# Designing a minibinder against a Bradyrhizobium killer protein

The target, a plasmid maintenance system killer protein from Bradyrhizobium: MNTFADERTEDVFHGRHRTDVPESVARRAARQIDILLAAARLEDCRIAGRGRIAKRRNTAPPTFCCNTEGQWWITFQWQLEKAVNIALEDTG

The starting design, a 90-residue minibinder: MMTVGERIVEALERAAREVVEEARRRPDFSSLEDLAEARKRLRLLVYLSLDRLYEAGVSEEEFERAAARLLEIFDAAVDAVEEIQRERRQ

Modelled complex:
Amino acid sequence: MNTFADERTEDVFHGRHRTDVPESVARRAARQIDILLAAARLEDCRIAGRGRIAKRRNTAPPTFCCNTEGQWWITFQWQLEKAVNIALEDTG
Amino acid sequence: MMTVGERIVEALERAAREVVEEARRRPDFSSLEDLAEARKRLRLLVYLSLDRLYEAGVSEEEFERAAARLLEIFDAAVDAVEEIQRERRQ
């Protein structure tokens, strides 16, 4: 199981500069991911989503998402009592 | 009169401010390890607040409002301690 779905998301979490991610988005996403990684149960992930998370339709395994800023979203799956395959996505 | 969720949020605000103030007043707060410890303490405070919300059995609406505030408080406090660390690193 991979913690991050891709190198971009991993770089954002570790504070490494990315030219393809706005700085405000990267900063917010890093903090949301920090919360997701410390969550003990799926319900705790609602903190990262400001009180709510959405479930993406027709995914296997179930994929959850929360908004970072504008068209930027974080997606993740919940397996073995932790968030996995965390991705920062531009849905625009 | 404040709701239970509002009281829990206010308590986190106070505790998070204390973490930031402690970092600011410690002259030796400068390393990435110091920052990691401060972030860990802030995360723990958020989760303690979350446990209080669960224990209080607040409504779904109150939970959503409080959770949004908890993230905002965490974000601002991490910002502050990161800035302190950045100003003091070599």
């Amino acid at each position: 199981m991979n913690t991050f779905a891709d190198e971009r998301t991993e770089d954002v979490f570790h504070g490494r500069h990315r030219t393809d991610v706005p700085e405000s988005v990267a900063r917010r996403a890093a903090r949301q991911i920090d919360i997701l990684l410390a969550a003990a149960r799926l319900e705790d992930c609602r903190i990262a989503g400001r009180g709510r998370i959405a479930k993406r339709r027709n995914t296997a395994p179930p994929t959850f998402c929360c908004n970072t800023e504008g068209q930027w979203w974080i997606t993740f799956q919940w397996q073995l009592e932790k968030a996995v395959n965390i991705a920062l996505e531009d849905t625009g | 009169m404040m709701t239970v969720g509002e009281r829990i949020v206010e308590a986190l605000e106070r505790a998070a401010r204390e973490v930031v103030e402690e970092a600011r007043r410690r002259p030796d707060f400068s390393s990435l390890e110091d920052l990691a410890e401060a972030r860990k303490r802030l995360r723990l405070l958020v989760y303690l607040s979350l446990d209080r919300l669960y224990e209080a059995g607040v409504s779904e609406e109150e939970f959503e409002r409080a959770a949004a505030r908890l993230l905002e408080i965490f974000d601002a406090a991490v910002d502050a301690v990161e800035e302190i660390q950045r100003e003091r690193r070599q």

The site was a largely helical patch on the target, with nonpolar Ile35, Ala38 and Ile47 set among acidic Asp34 and Asp44 and several arginines. The binder met it with its second and third helices. Every structure and outcome here was computed, and none was tested at the bench.

## Charged and nonpolar contacts of helices 2 and 3

The first mutant combined R39L, Y47A and L71A. Binder Arg39 had formed a salt bridge with target Asp34, binder Tyr47 had hydrogen-bonded to the backbone of target Ile35, and binder Leu71 had rested on target Ala48 and Arg50. Predicted affinity fell sharply, and no reliable pose emerged. The blame could not be divided among the edits.

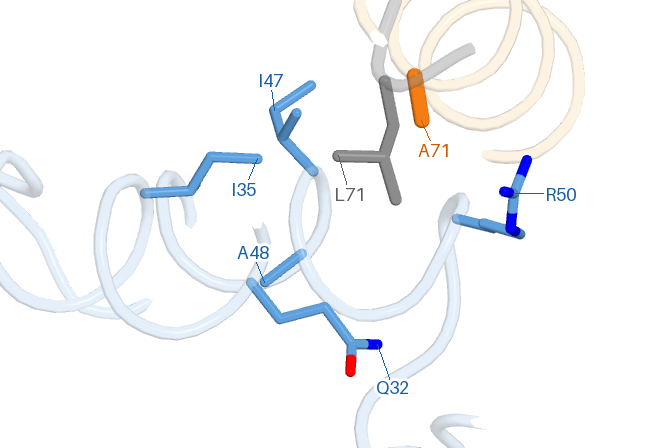
L71A near target Ile35, Ile47, Ala48 and Arg50, with the old side chain gray, the new one orange and target residues blue. These views use one predicted model apiece and draw its polar contacts as dashes; some don't hold up in repeat predictions, and the text doesn't count them.

D51I replaced a binder aspartate paired with target Arg41. It was predicted to impair binding severely, leaving the complex poorly defined. That salt bridge may have helped secure the starting arrangement.

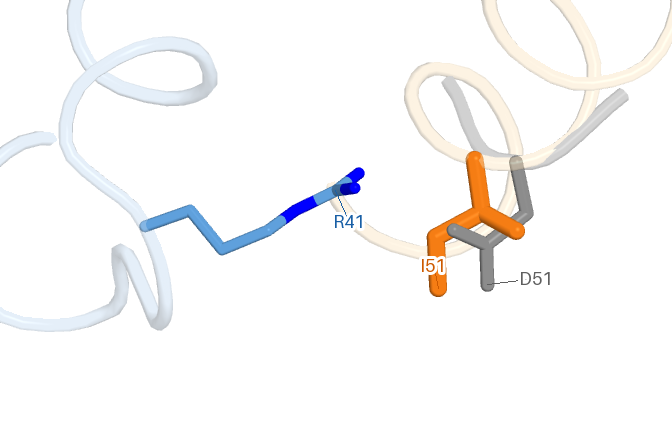
D51I beside target Arg41.

E64D shortened a binder glutamate that lay against target Gly51 and paired with Arg52. Predicted affinity fell, and the placement became uncertain. The charge was unchanged, so reach probably mattered.

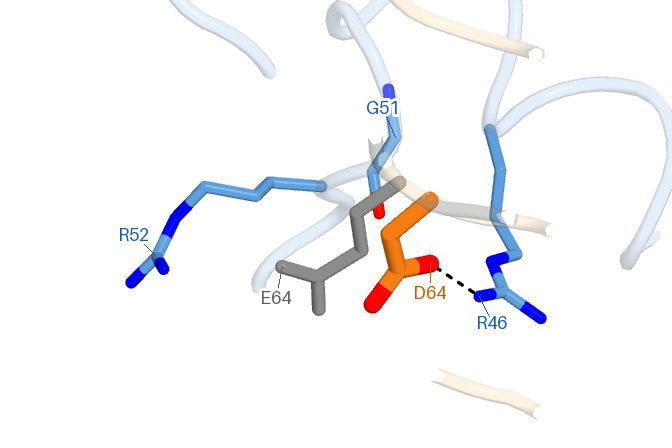
E64D with target Arg46, Gly51 and Arg52.

R39H changed only the binder arginine bridging to target Asp34. Binding was predicted to weaken. The histidine found no stable partner, plausibly because it was shorter and mostly uncharged, and binder Asp75 lost its bridge to target Arg31.

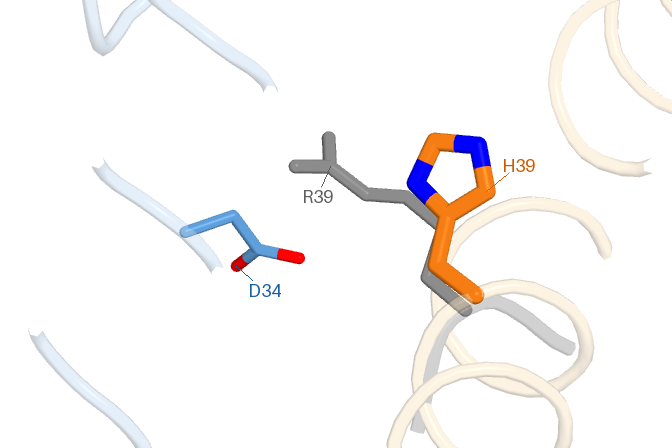
R39H beside target Asp34.

Next came E64Q, A67N and L71A. Binder Glu64 had paired with target Arg52, while the binder's Ala67 had grazed target Ile47 and its Leu71 had leaned on target Ala48 and Arg50. Predicted affinity dropped steeply. No dependable pose remained to distinguish the effects of lost charge, added polarity and reduced packing.

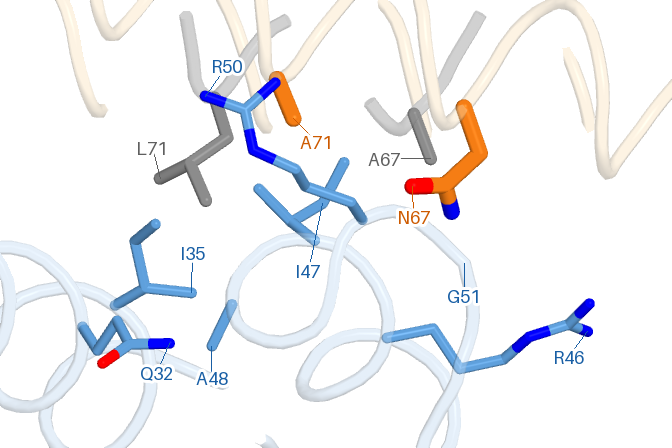
L71A and A67N near target Ile35, Ile47, Ala48, Arg50 and Gly51.

V46N altered a binder valine that only brushed target Ile35 and Ile47. The predicted loss of affinity was large, with no settled pose. Such light contacts explained little, though asparagine suits both helices and nonpolar surroundings poorly.

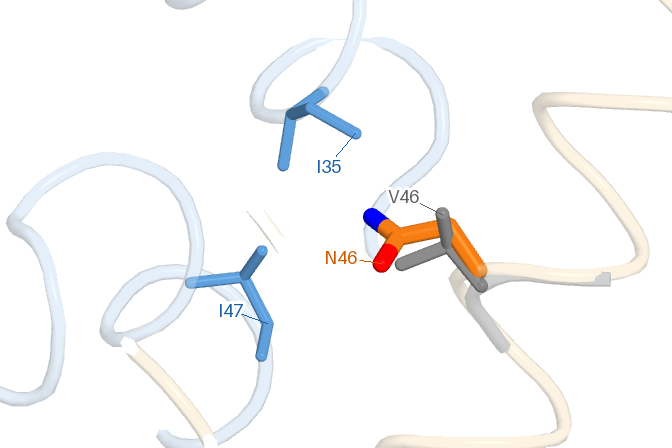
V46N laid onto the earlier design's pose, near target Ile35 and Ile47.

E60R reversed the charge of a binder residue that formed a salt bridge with target Arg46. Predicted affinity rose greatly, and this mutant replaced the starting design as the current lead. Binder Arg60 now sat near a like charge, which could hardly explain the gain. But the pose had shifted: binder Arg39 reached target Phe13, hydrogen-bonding to its backbone, and binder Arg43 met target Leu37. The benefit probably came from this reseating, although binder Tyr47 lost its hydrogen bond.

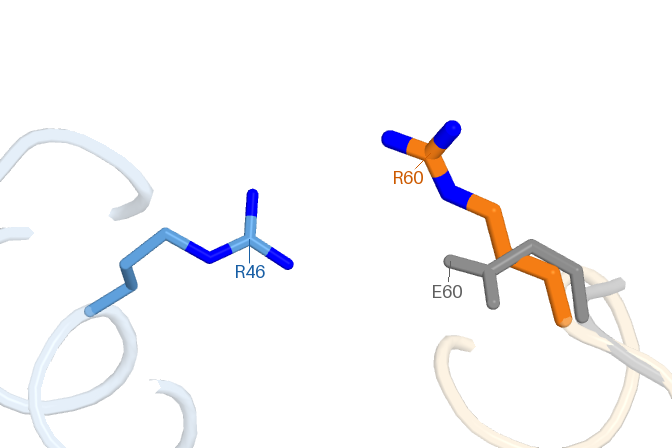
E60R near target Arg46, with the old binder laid onto the new pose.

## The faces opposite target Ile35 and Asp44

L71Q and F74W were tried together. In the current lead, binder Leu71 covered target Ile35 and Ile47, and binder Phe74 lay against target Arg31 and Asp34. The pair was predicted to impair binding badly, and the model could not place the binder reliably. Polarity against the isoleucines or crowding by tryptophan could have been responsible.

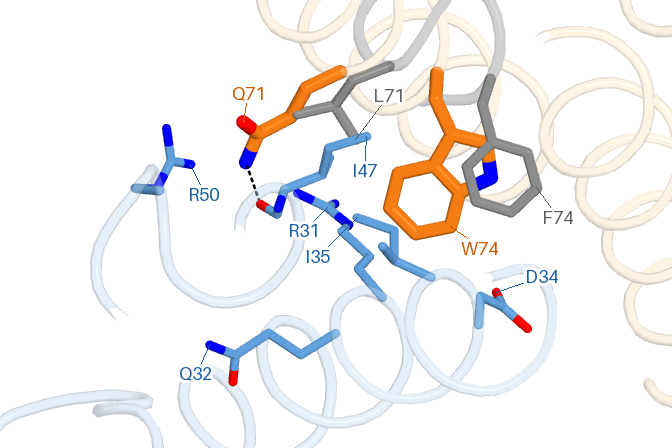
F74W and L71Q near target Arg31, Asp34, Ile35 and Ile47.

Y47R and Y54H replaced two binder tyrosines. Tyr47 had touched target Ala38 and Ala40, while Tyr54 had met target Ala40 and Arg41 and hydrogen-bonded to Asp44. Predicted affinity rose, and both edits entered the current lead. The arginine kept the alanine contacts, the histidine kept the hydrogen bond, and binder Phe74 gained contact with target Ile35. A small improvement in fit was plausible, but neither edit could be credited alone.

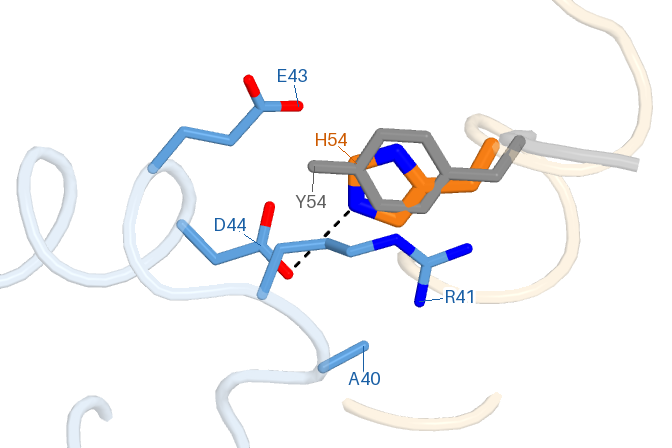
Y54H with target Ala40, Arg41, Glu43 and Asp44.

L50I swapped a binder leucine resting on target Asp44 and Ile47 for its isomer. Predicted affinity held steady, and the current lead stayed. Isoleucine retained only the contact with target Ile47, suggesting some tolerance in nonpolar shape.

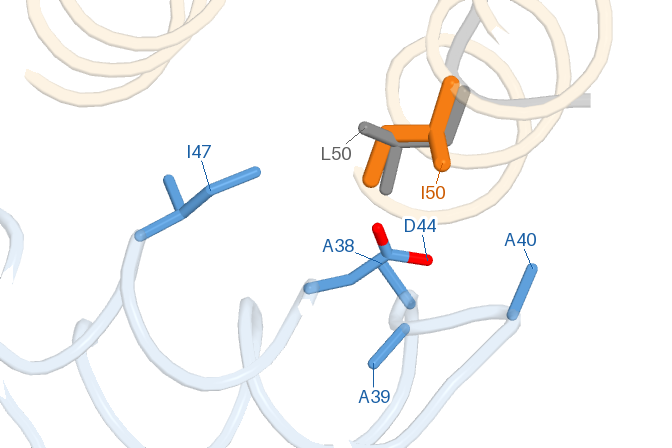
L50I near target Ala38, Asp44 and Ile47.

## The region around target Arg31 and Asp34

Another mutant carried R39F, D79E and E82L. Binder Arg39 had held target Asp34 and the Phe13 backbone. Binder Asp79 had bridged to target Arg31, and binder Glu82 to both Arg27 and Arg31. Predicted affinity plunged. The phenylalanine merely grazed target Arg31 and the other new residues made no lasting contact, so the combined loss of salt bridges was the likely cause.

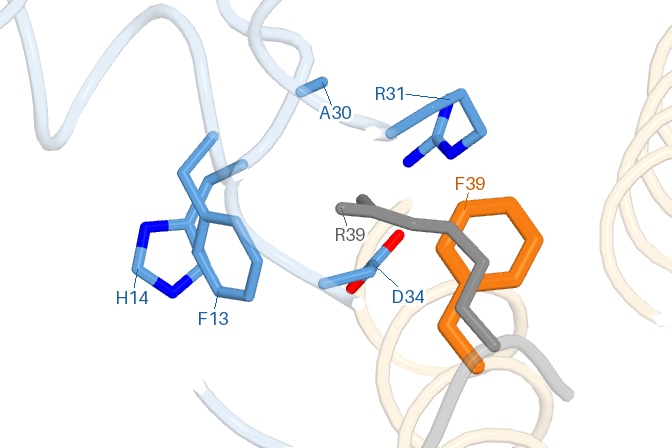
R39F near target Phe13, Arg31 and Asp34.

A15G, A67G and F74H followed. Binder Ala15 had no regular target contact, binder Ala67 touched target Ile47, and binder Phe74 lay on target Asp34 and Ile35. These edits were predicted to improve binding, and all passed into the current lead. Binder Gly15 stayed clear of the target and Gly67 only skimmed it, while His74 kept the ring's packing and added a hydrogen bond to target Asp34. That bond was an appealing explanation, though the edit was not isolated.

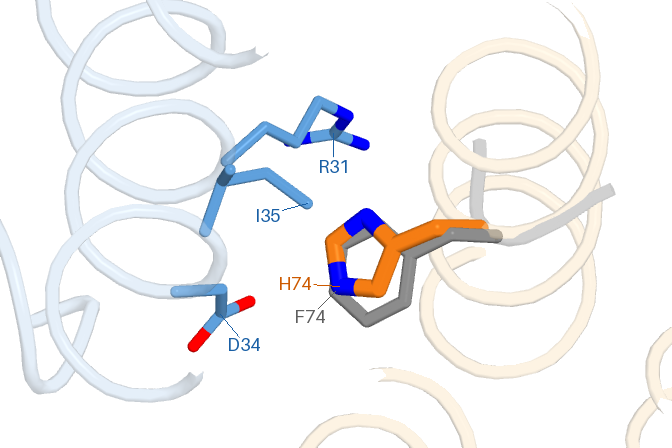
F74H with target Arg31, Asp34 and Ile35.

R39H, R43F and L50K changed both binder arginines paired with target Asp34, along with the leucine against target Asp44. Modelled affinity fell a long way, and no credible pose was found. Depriving the target aspartate of its positive partners may have hurt, but the lysine's part was unknown.

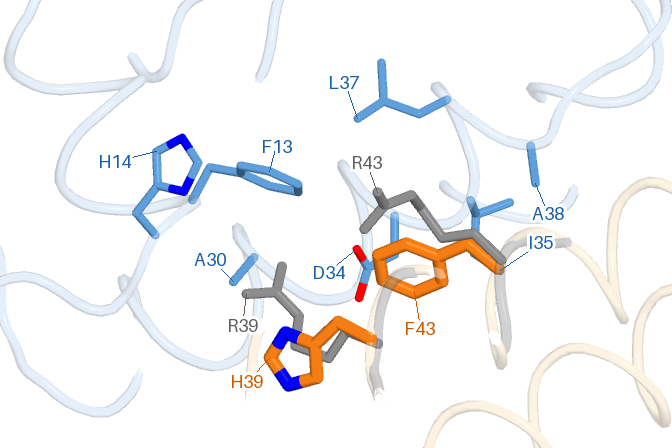
R43F and R39H laid onto the earlier design's pose, near target Phe13, Asp34 and Leu37.

## Along helix 2 and across to helix 3

D51T revisited binder Asp51, which now only grazed target Ala40. Predicted affinity was essentially unchanged, so the edit was not kept. Threonine made the same faint contact. The contrast with D51I might have reflected threonine's polarity, or the fact that the bridge to target Arg41 was already gone.

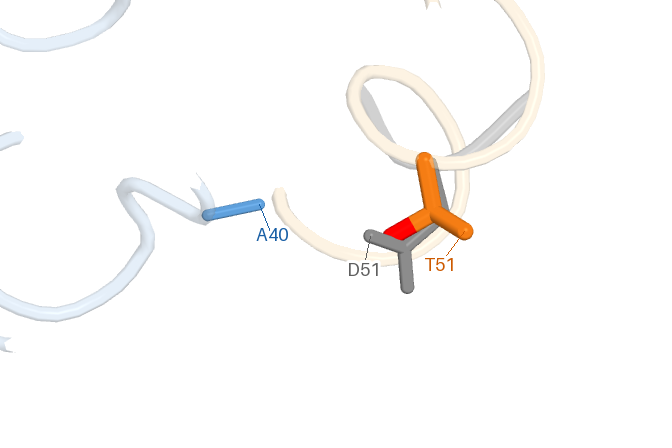
D51T beside target Ala40.

R39K and H74F altered two binder residues bonded to target Asp34, with the arginine also holding target Phe13. Predicted affinity declined. Lysine preserved the salt bridge but lost target Phe13, and phenylalanine packed without a hydrogen bond. Charge and bulk alone seemed insufficient, although either edit could have caused the fall.

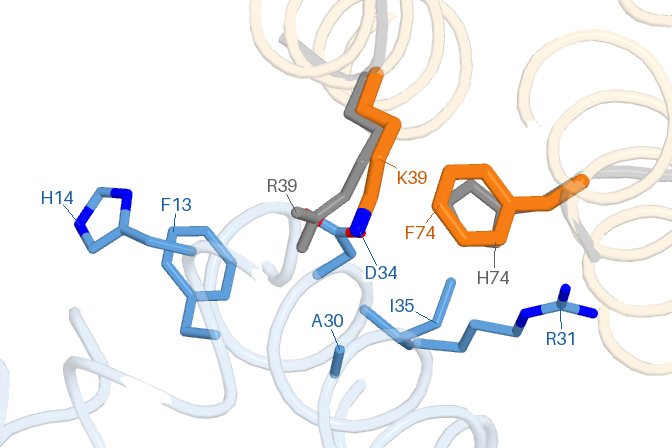
H74F and R39K near target Phe13, Arg31, Asp34 and Ile35.

H54N came with V78Y. Binder His54 had touched target Arg41 and hydrogen-bonded to Asp44, and binder Val78 had rested on target Arg31. Binding was predicted to stay about the same, and the current lead stood. Asparagine hydrogen-bonded to target Arg41 instead, while tyrosine spread onto target Ala30 and Asp34. The broader contact brought no evident net benefit.

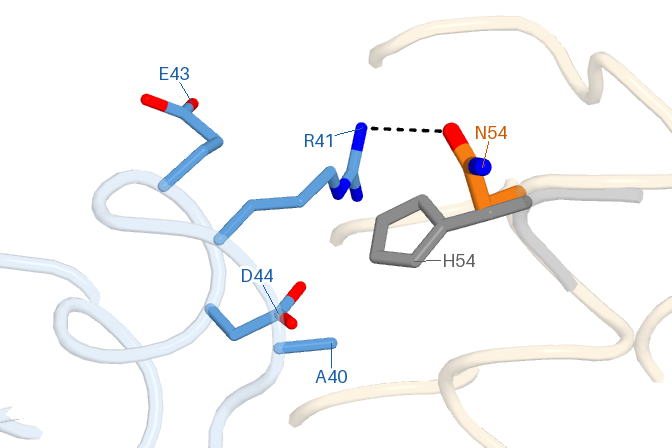
H54N with target Arg41, Glu43 and Asp44.

L32N and R39Y replaced binder Leu32, which brushed target His14 and Gly15, and the arginine linking target Phe13 and Asp34. The mutant was predicted to impair binding. Neither new residue held on to the target, consistent with the other losses seen whenever binder Arg39 was replaced.

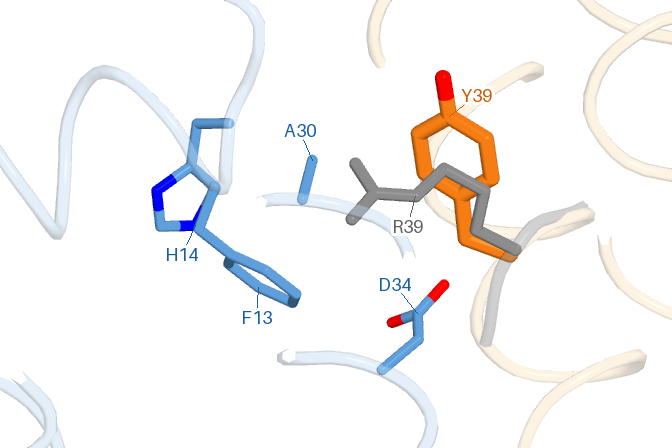
R39Y near target Phe13, His14 and Asp34.

## The whole interface

The best design carried A15G, Y47R, Y54H, E60R, A67G and F74H. Its interface was modelled with confidence, and its predicted affinity was far above that of the start.

Its sequence: MMTVGERIVEALERGAREVVEEARRRPDFSSLEDLAEARKRLRLLVRLSLDRLHEAGVSREEFERAGARLLEIHDAAVDAVEEIQRERRQ

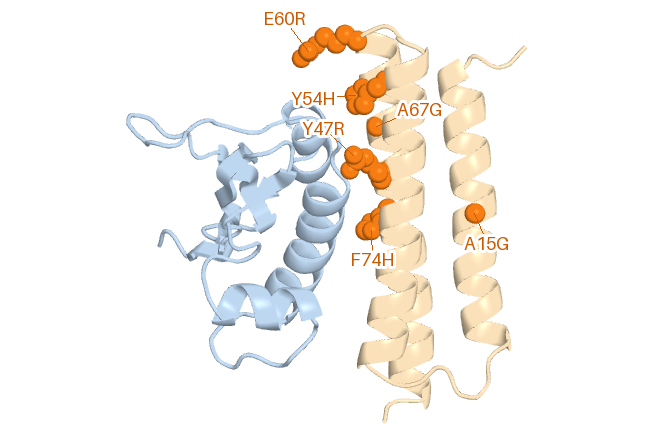
The final complex, with the target pale blue, the binder pale orange and side chains differing from the start as orange spheres.

The predictions favored surrounding target Asp34 with binder Arg39, Arg43 and His74. Arginine at 39 also reached the target's Phe13 backbone, and every mutant lacking it fared worse. Binder Asp75, Asp79 and Glu82 supplied an acidic face toward target Arg27 and Arg31.

The models also favored nonpolar side chains at binder positions 46, 50 and 71, facing target Ala38, Asp44 and Ile35 with Ile47, respectively. Binder Arg47 covered target Ala38 and Ala40, and position 54 accepted a hydrogen-bonding residue near target Arg41 and Asp44. Arginine was preferred to glutamate at binder position 60, apparently through the overall pose.

The predictions argued against replacing binder Arg39 or putting asparagine at 46. Less firmly, since the edits came in groups, they discouraged removing Arg43 or Glu82, putting lysine at 50, making 71 small or polar, and enlarging 74 to tryptophan.